# Changing a minibinder against a RICIN domain

The binder covers a patch of strands and loops, with both hydrophobic and charged side chains, on a RICIN domain-containing protein from Streptomyces. All structures and binding effects here are computed, and none is measured.

Target: MPKLTAHRSRPNTVDMVPVEIPDEAVISLASHPSLVFDMAGASKEAGAGVILWNLHRQANQRWRIRPTTNSPGCETFHLVNVHSGLCLALYDDDRTAPITQTPVEDGNHQQWWMLDMVEGGFAIRHARLLTNIAPEEVTAGKPLRGVHGREKAAWAFTAA

Starting binder: GLKEILIRLLEFKKDYDELREKYPDKKDIDFEFLYYLINYALKIYNQIDSLVEEIKENPNPELEDELEDLLDDLEDYIDVLTKIINNIEKKYGK

A model of the two together, with the target as the first chain:
Amino acid sequence: MPKLTAHRSRPNTVDMVPVEIPDEAVISLASHPSLVFDMAGASKEAGAGVILWNLHRQANQRWRIRPTTNSPGCETFHLVNVHSGLCLALYDDDRTAPITQTPVEDGNHQQWWMLDMVEGGFAIRHARLLTNIAPEEVTAGKPLRGVHGREKAAWAFTAA
Amino acid sequence: GLKEILIRLLEFKKDYDELREKYPDKKDIDFEFLYYLINYALKIYNQIDSLVEEIKENPNPELEDELEDLLDDLEDYIDVLTKIINNIEKKYGK
């Protein structure tokens, strides 16, 4: 299992604590566990967007959680789609900007994610933009976006 | 206030310059990450500054909600930047 840490906010402090995340996981919305990260249309194309979809556990819904090595003070990771071998990236903090898959590229901060501990699970935060992954709408077929703000969607990582 | 936040962000920029000078032979990628985060936090500051002026001219709850969201993001940036600077010093300052 990858050795990751997550931010744990407390009054007047922020801690980094070890967490246990499966090497390969389905990533489900904690409030609606039957809705998961899905590489739309099982695409293998760079630039394809990630959506919220009904759980079926096929390869396009399975993600390898691959820690980056020697991150400077943030325990960051790639989210690598099992089906495509491509990882999730975000290039802009505009709430309409797509989260897309792209070839893994060492040192490309646009592909780096980190975890915050939140009620019900983990927020998945873009390490560079500090937006949180959230569905545009809690409905199957809706895209996942990077959003700002304190109300963070909680995600659960379940071993595939 | 916003003025104190800007001063703090400019202090991070000074910290970056000092760390680059102190560790000139260390991996550029670690410093590229820090550099991008500092400049992105300054971008958020500029958005907040503009939004404050807009709210003065045309108060409305949607703009005030947007302002609150941006302020929360900036607080997160400041917390993350502090940790990254400390960890770079810990990583390279043996």

The binder's second helix lies against target H109, W112, R128 and L129, while its third reaches R125, L130, H148 and R150. Every change is in the binder, and each variant is compared with the parent sequence, the best design so far.

## E to D at position 32, N to E at position 39

Q: What follows from these helix 2 changes?

A: The variant is predicted to bind much more tightly and becomes the parent sequence. Its contacts do not clearly explain why: position 32 still only grazes target H109, and 39 still has no lasting partner. Elsewhere, binder D30 and K83 gain hydrogen bonds to target H109 and H7, respectively.

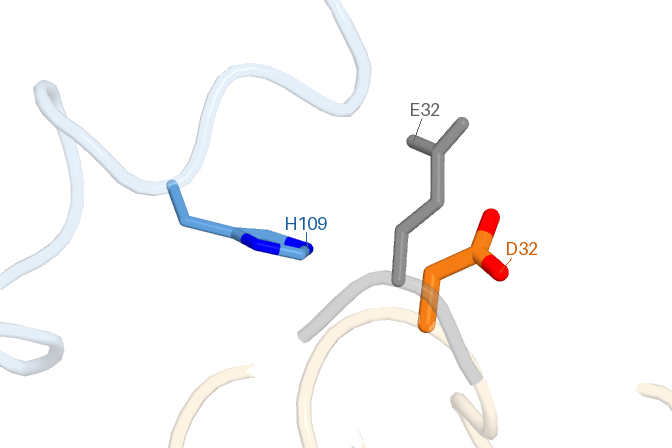
E to D at position 32 near H109, with the old side chain gray, the new orange and target residues blue. In every panel, a dashed line is a polar contact in that particular model; the text counts only contacts that most of the models share.

## V to I at position 80, K to R at position 83, N to Y at position 87

Q: How do larger side chains fare along helix 3?

A: They are predicted to be neutral, so the parent sequence stays. I80 keeps target M114 and L130 but loses H7. R83 trades target H7, V14 and D15 for M16, and position 87 moves from target P72 to G73. These exchanges may cancel out.

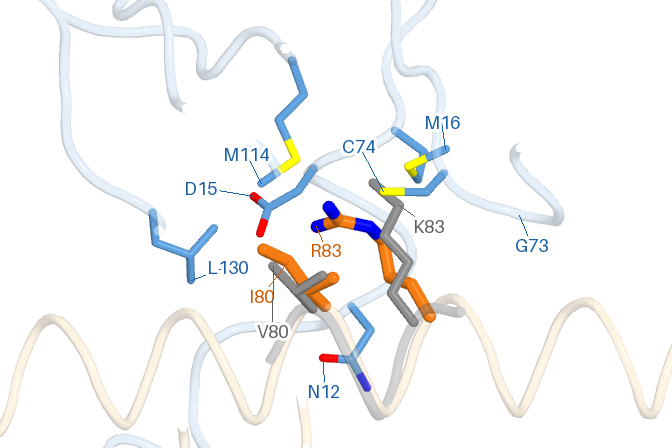
Changes to I80 and R83, with target D15, M16, M114 and L130.

## D to Y at position 76, Y to F at position 77, D to W at position 79

Q: What does an aromatic cluster do in helix 3?

A: It is predicted to be very harmful and is dropped. No reliable binding arrangement emerges. Tyrosine cannot reproduce binder D76's salt bridge to target R125, a plausible cause, though the other changes may contribute.

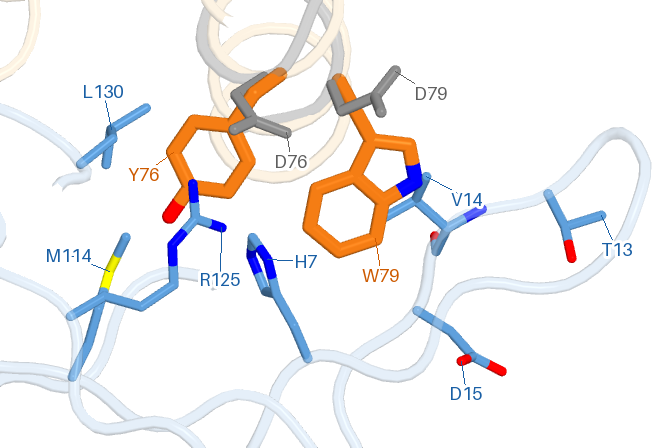
Changes to Y76 and W79, overlaid on the parent's pose, with target V14, R125 and L130.

## Y to F at position 40, V to I at position 80, K to R at position 83

Q: What happens when both helices change?

A: The changes are expected to enhance affinity and are kept. The binder shifts, and position 40, previously against target L129, now also meets D93, R95 and R128. Without its hydroxyl, the ring may settle more easily along these side chains. I80 retains only target L130, while R83 leaves H7 for M16 and a salt bridge with target E75. No single change can take the credit.

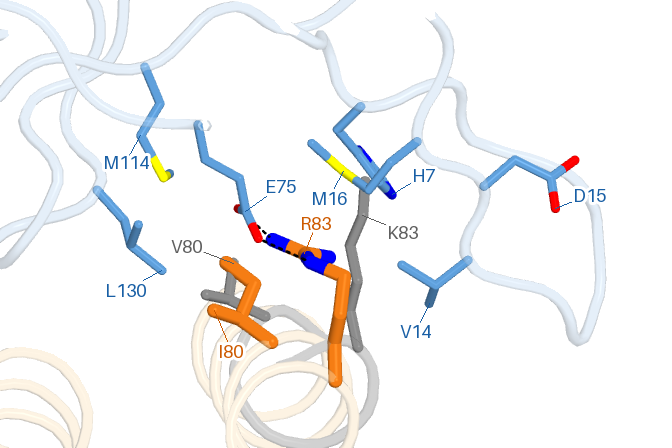
Changes to I80 and R83, with target M16, E75, M114 and L130.

## I to L at position 29, D to N at position 79, R to E at position 83

Q: How does this set, including a charge reversal, fare?

A: It is predicted to bind far more weakly and is discarded. The binder shifts, and L29 loses isoleucine's contacts with target T68, T69 and W112. E83 still touches target M16 but, being acidic, cannot pair with target E75. N79's new contact with target V14 apparently cannot compensate.

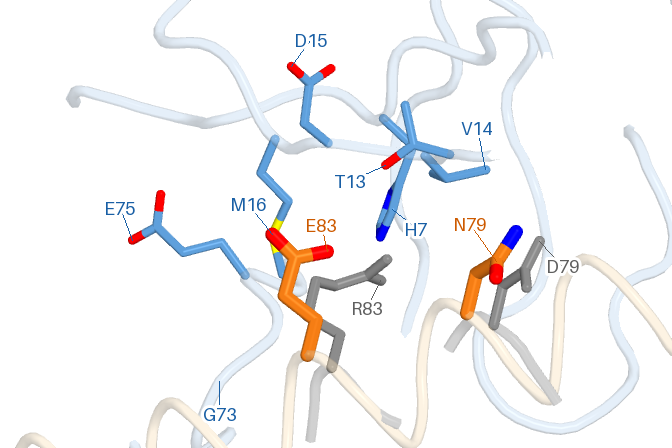
Changes to N79 and E83, with target V14, M16 and E75.

## L to V at position 37, F to R at position 40, D to L at position 76

Q: What comes of redistributing charged and hydrophobic side chains?

A: This is predicted to destabilize the complex greatly, so the parent sequence stands. In a shifted pose, the shorter V37 loses target R128. R40 forms a salt bridge with target D93 but gives up the ring's broad packing. L76 touches target H7, R125 and L130, yet cannot balance the arginine's charge as aspartate does.

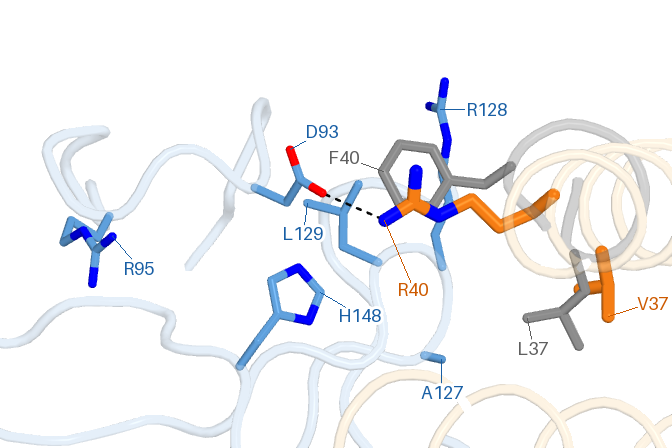
Changes to V37 and R40, with target D93, R95, R128 and L129.

## F to Q at position 33, Y to L at position 36

Q: What follows from replacing these helix 2 rings?

A: A large drop in affinity is expected, and neither change is kept. Binder F33 rests against target T76, W112, M114 and A127, whereas polar Q33 only skims the surface as the binder moves. L36 keeps target H109 but loses R128. Reduced hydrophobic packing probably contributes.

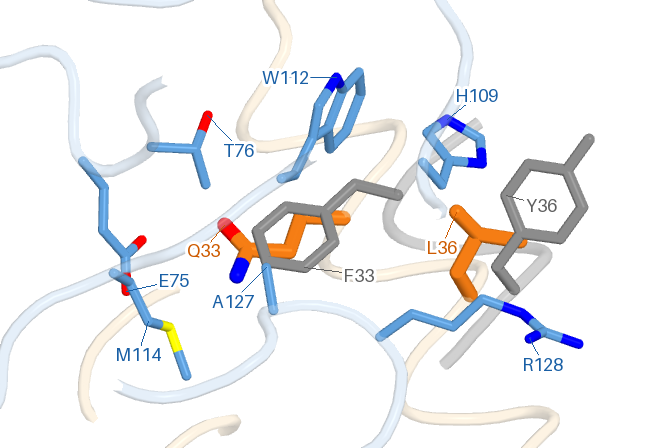
Changes to Q33 and L36, with target T76, H109, W112 and R128.

## D to W at position 73, D to V at position 76, Y to M at position 77

Q: How does a more hydrophobic helix 3 fare?

A: It is predicted to be strongly deleterious and is set aside. The model cannot place it with confidence. Binder D73 and D76 form salt bridges with target R95 and R125 in the parent sequence, so stripping their charges probably leaves those arginines poorly matched.

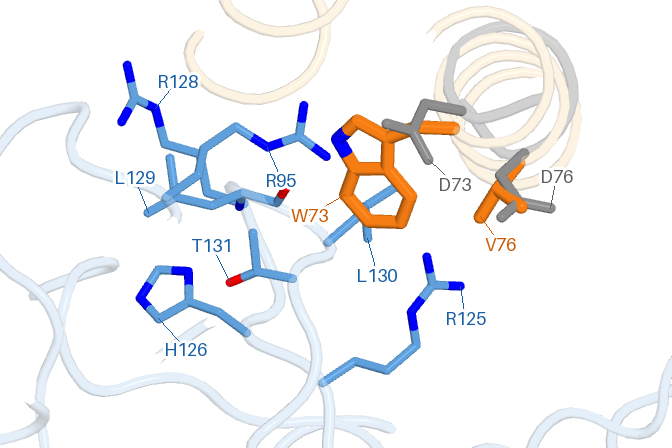
Changes to W73 and V76, overlaid on the parent's pose, with target R95, R125 and L130.

## I to P at position 29, Q to E at position 47, N to Y at position 87

Q: What do these widely spaced changes do?

A: Together they are predicted to stabilize the complex and are carried forward. P29 keeps only target T69, but neighboring binder D30 gains a hydrogen bond to target N70's backbone. Proline's rigidity may help position it. Previously unengaged, position 47 forms a salt bridge with target R95. Y87 covers target N70, S71 and P72, where asparagine made little contact.

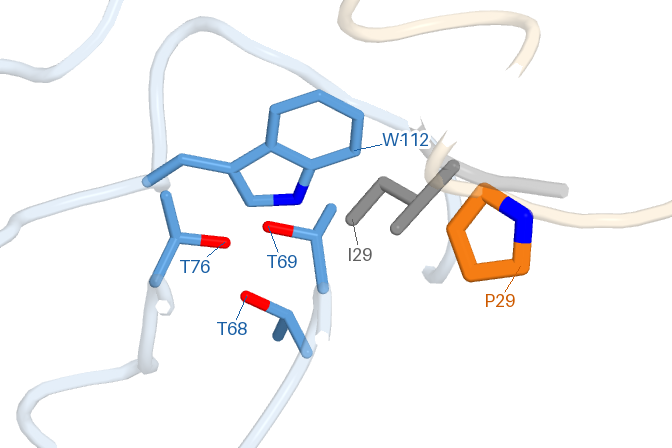
I to P at position 29, with target T68, T69 and W112.

## F to L at position 40, E to V at position 47

Q: How do aliphatic side chains fare here in helix 2?

A: Much weaker binding is predicted, with no dependable pose, and the parent sequence stays. Leucine lacks the flat ring that spans target D93, R128 and L129, and valine cannot form a salt bridge with target R95. Either loss could matter.

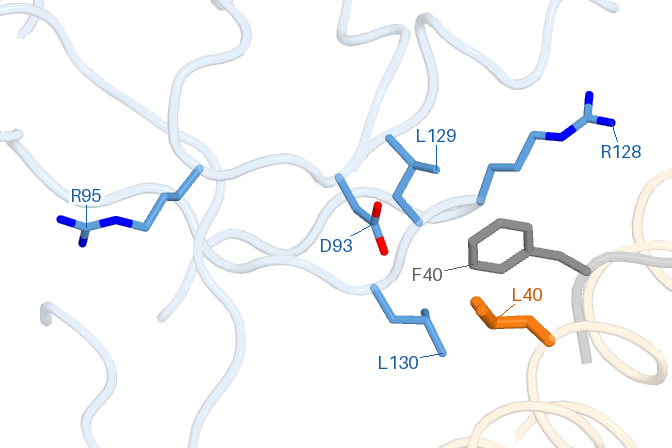
F to L at position 40, with target D93, R128 and L129.

## F to L at position 33, K to P at position 43, E to I at position 47

Q: What results from these changes along helix 2?

A: They are expected to reduce affinity sharply and are dropped. L33 keeps target T69 and W112 but loses T76 and A127. P43 and I47 forfeit salt bridges with target D93 and R95, respectively. Proline may also distort the helix.

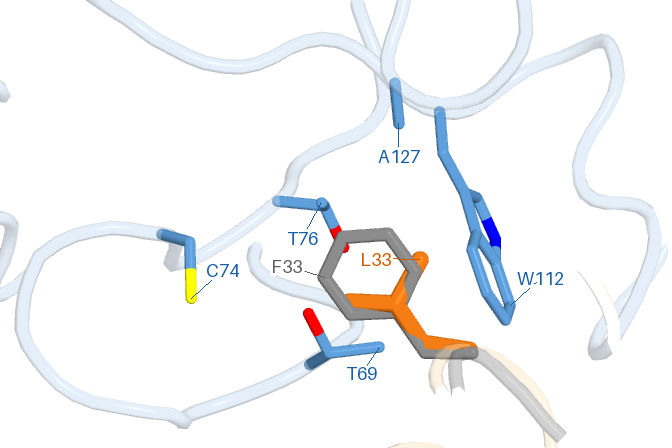
F to L at position 33, with target T69, T76, W112 and A127.

## D to P at position 30, K to N at position 43, Y to F at position 87

Q: What does this combination do across the two helices?

A: The variant is predicted to be very harmful and is not retained. P30 touches target P72 but cannot make aspartate's hydrogen bonds to N70 and S71. Uncharged N43 loses the salt bridge with target D93. F87 keeps target P72 but exchanges N70 and S71 for G73. The lost polar contacts are likely contributors.

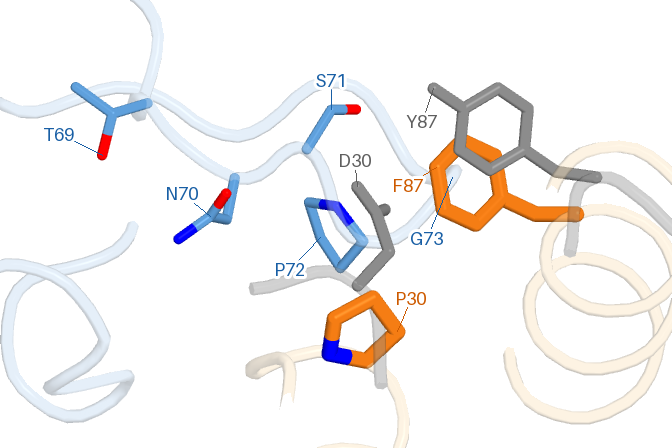
Changes to P30 and F87, with target N70, S71, P72 and G73.

## P to I at position 29, D to E at position 65

Q: What happens with the original isoleucine and a longer acid?

A: The complex is predicted to be far less stable, so the parent sequence remains. Position 29 loses target T69, and binder D30 leaves T69 and N70 for H109. Position 65 has no persistent target partner either way, which suggests, without proving, that the proline matters.

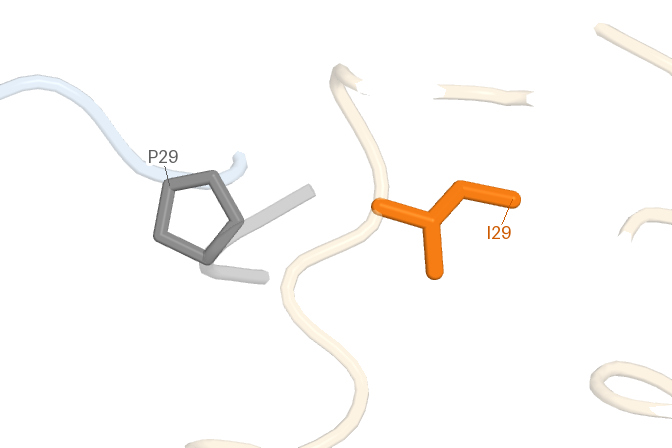
P to I at position 29, with the parent overlaid on the new pose and no target residue close enough to draw.

## F to I at position 33, Y to S at position 36, D to A at position 76

Q: How do smaller side chains fare on both helices?

A: They are predicted to bind much more weakly and are discarded. I33 keeps target W112 and gains C74 but loses T69, T76 and A127. S36 retains target H109 and adds hydrogen bonds to R128. These gains seem unable to offset the lost ring packing and position 76's missing salt bridge with target R125.

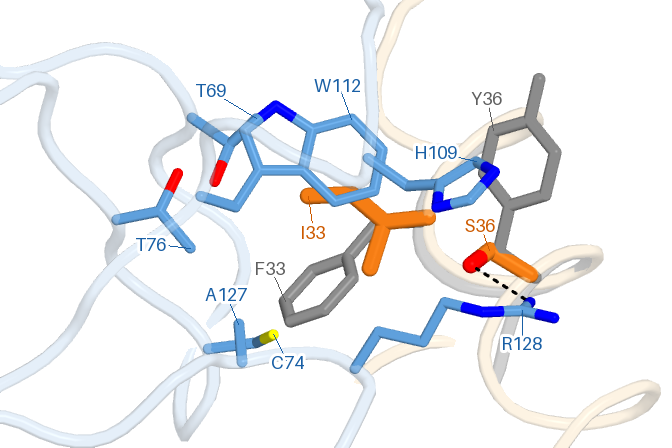
Changes to I33 and S36, with target T76, H109, W112 and R128.

## D to E at position 17, L to I at position 71, Y to A at position 77

Q: What follows from a helix 1 change combined with two in helix 3?

A: The set is predicted to be beneficial and is kept. Positions 17 and 71 have no regular target contacts before or after. A77 only brushes target L130, giving up tyrosine's packing and its hydrogen bond to R128's backbone. Binder L37 now reaches target L130, perhaps using the freed space, but the contacts do not fully explain the gain.

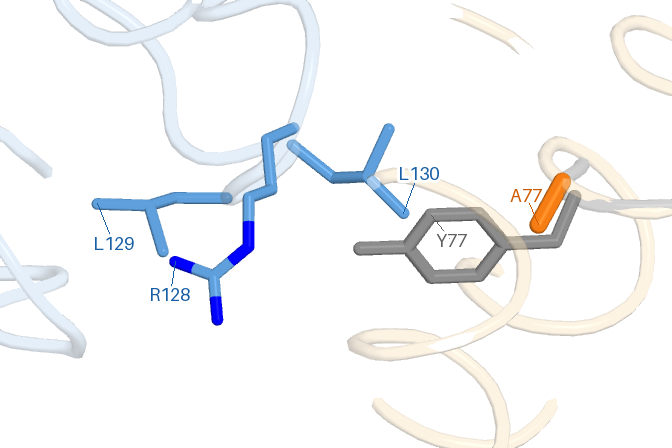
Y to A at position 77, with target R128, L129 and L130.

## What the target wants

The last variant is the best overall, with a confidently modeled interface and much tighter predicted binding than the starting binder.

Final binder: GLKEILIRLLEFKKDYEELREKYPDKKDPDFDFLYYLIEFALKIYNEIDSLVEEIKENPNPELEDELEDLIDDLEDAIDILTRIINYIEKKYGK

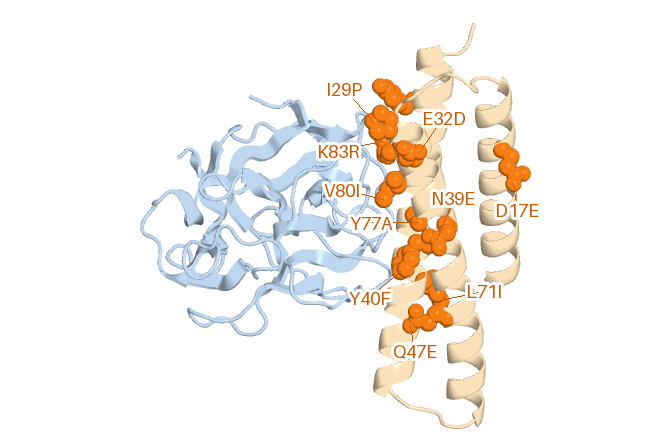
The final complex, with the target pale blue, the binder pale orange and side chains that differ from the start as orange spheres.

The predictions favor phenylalanine at binder position 33, against target T76, W112 and A127, and at 40, against target R128 and L129. They favor acids at 73 and 76 facing target R125, and lysine at 43 facing target D93. Binder P29, D30 and Y87 suit the target loop around N70, while I80 and R83 cover target M114 and M16. Position 77 can be small.

Because the changes come in groups, individual roles remain inferences. The predictions nevertheless argue against removing the rings at 33 and 40, the charges at 43, 47 and 76, or the proline and aspartate at 29 and 30.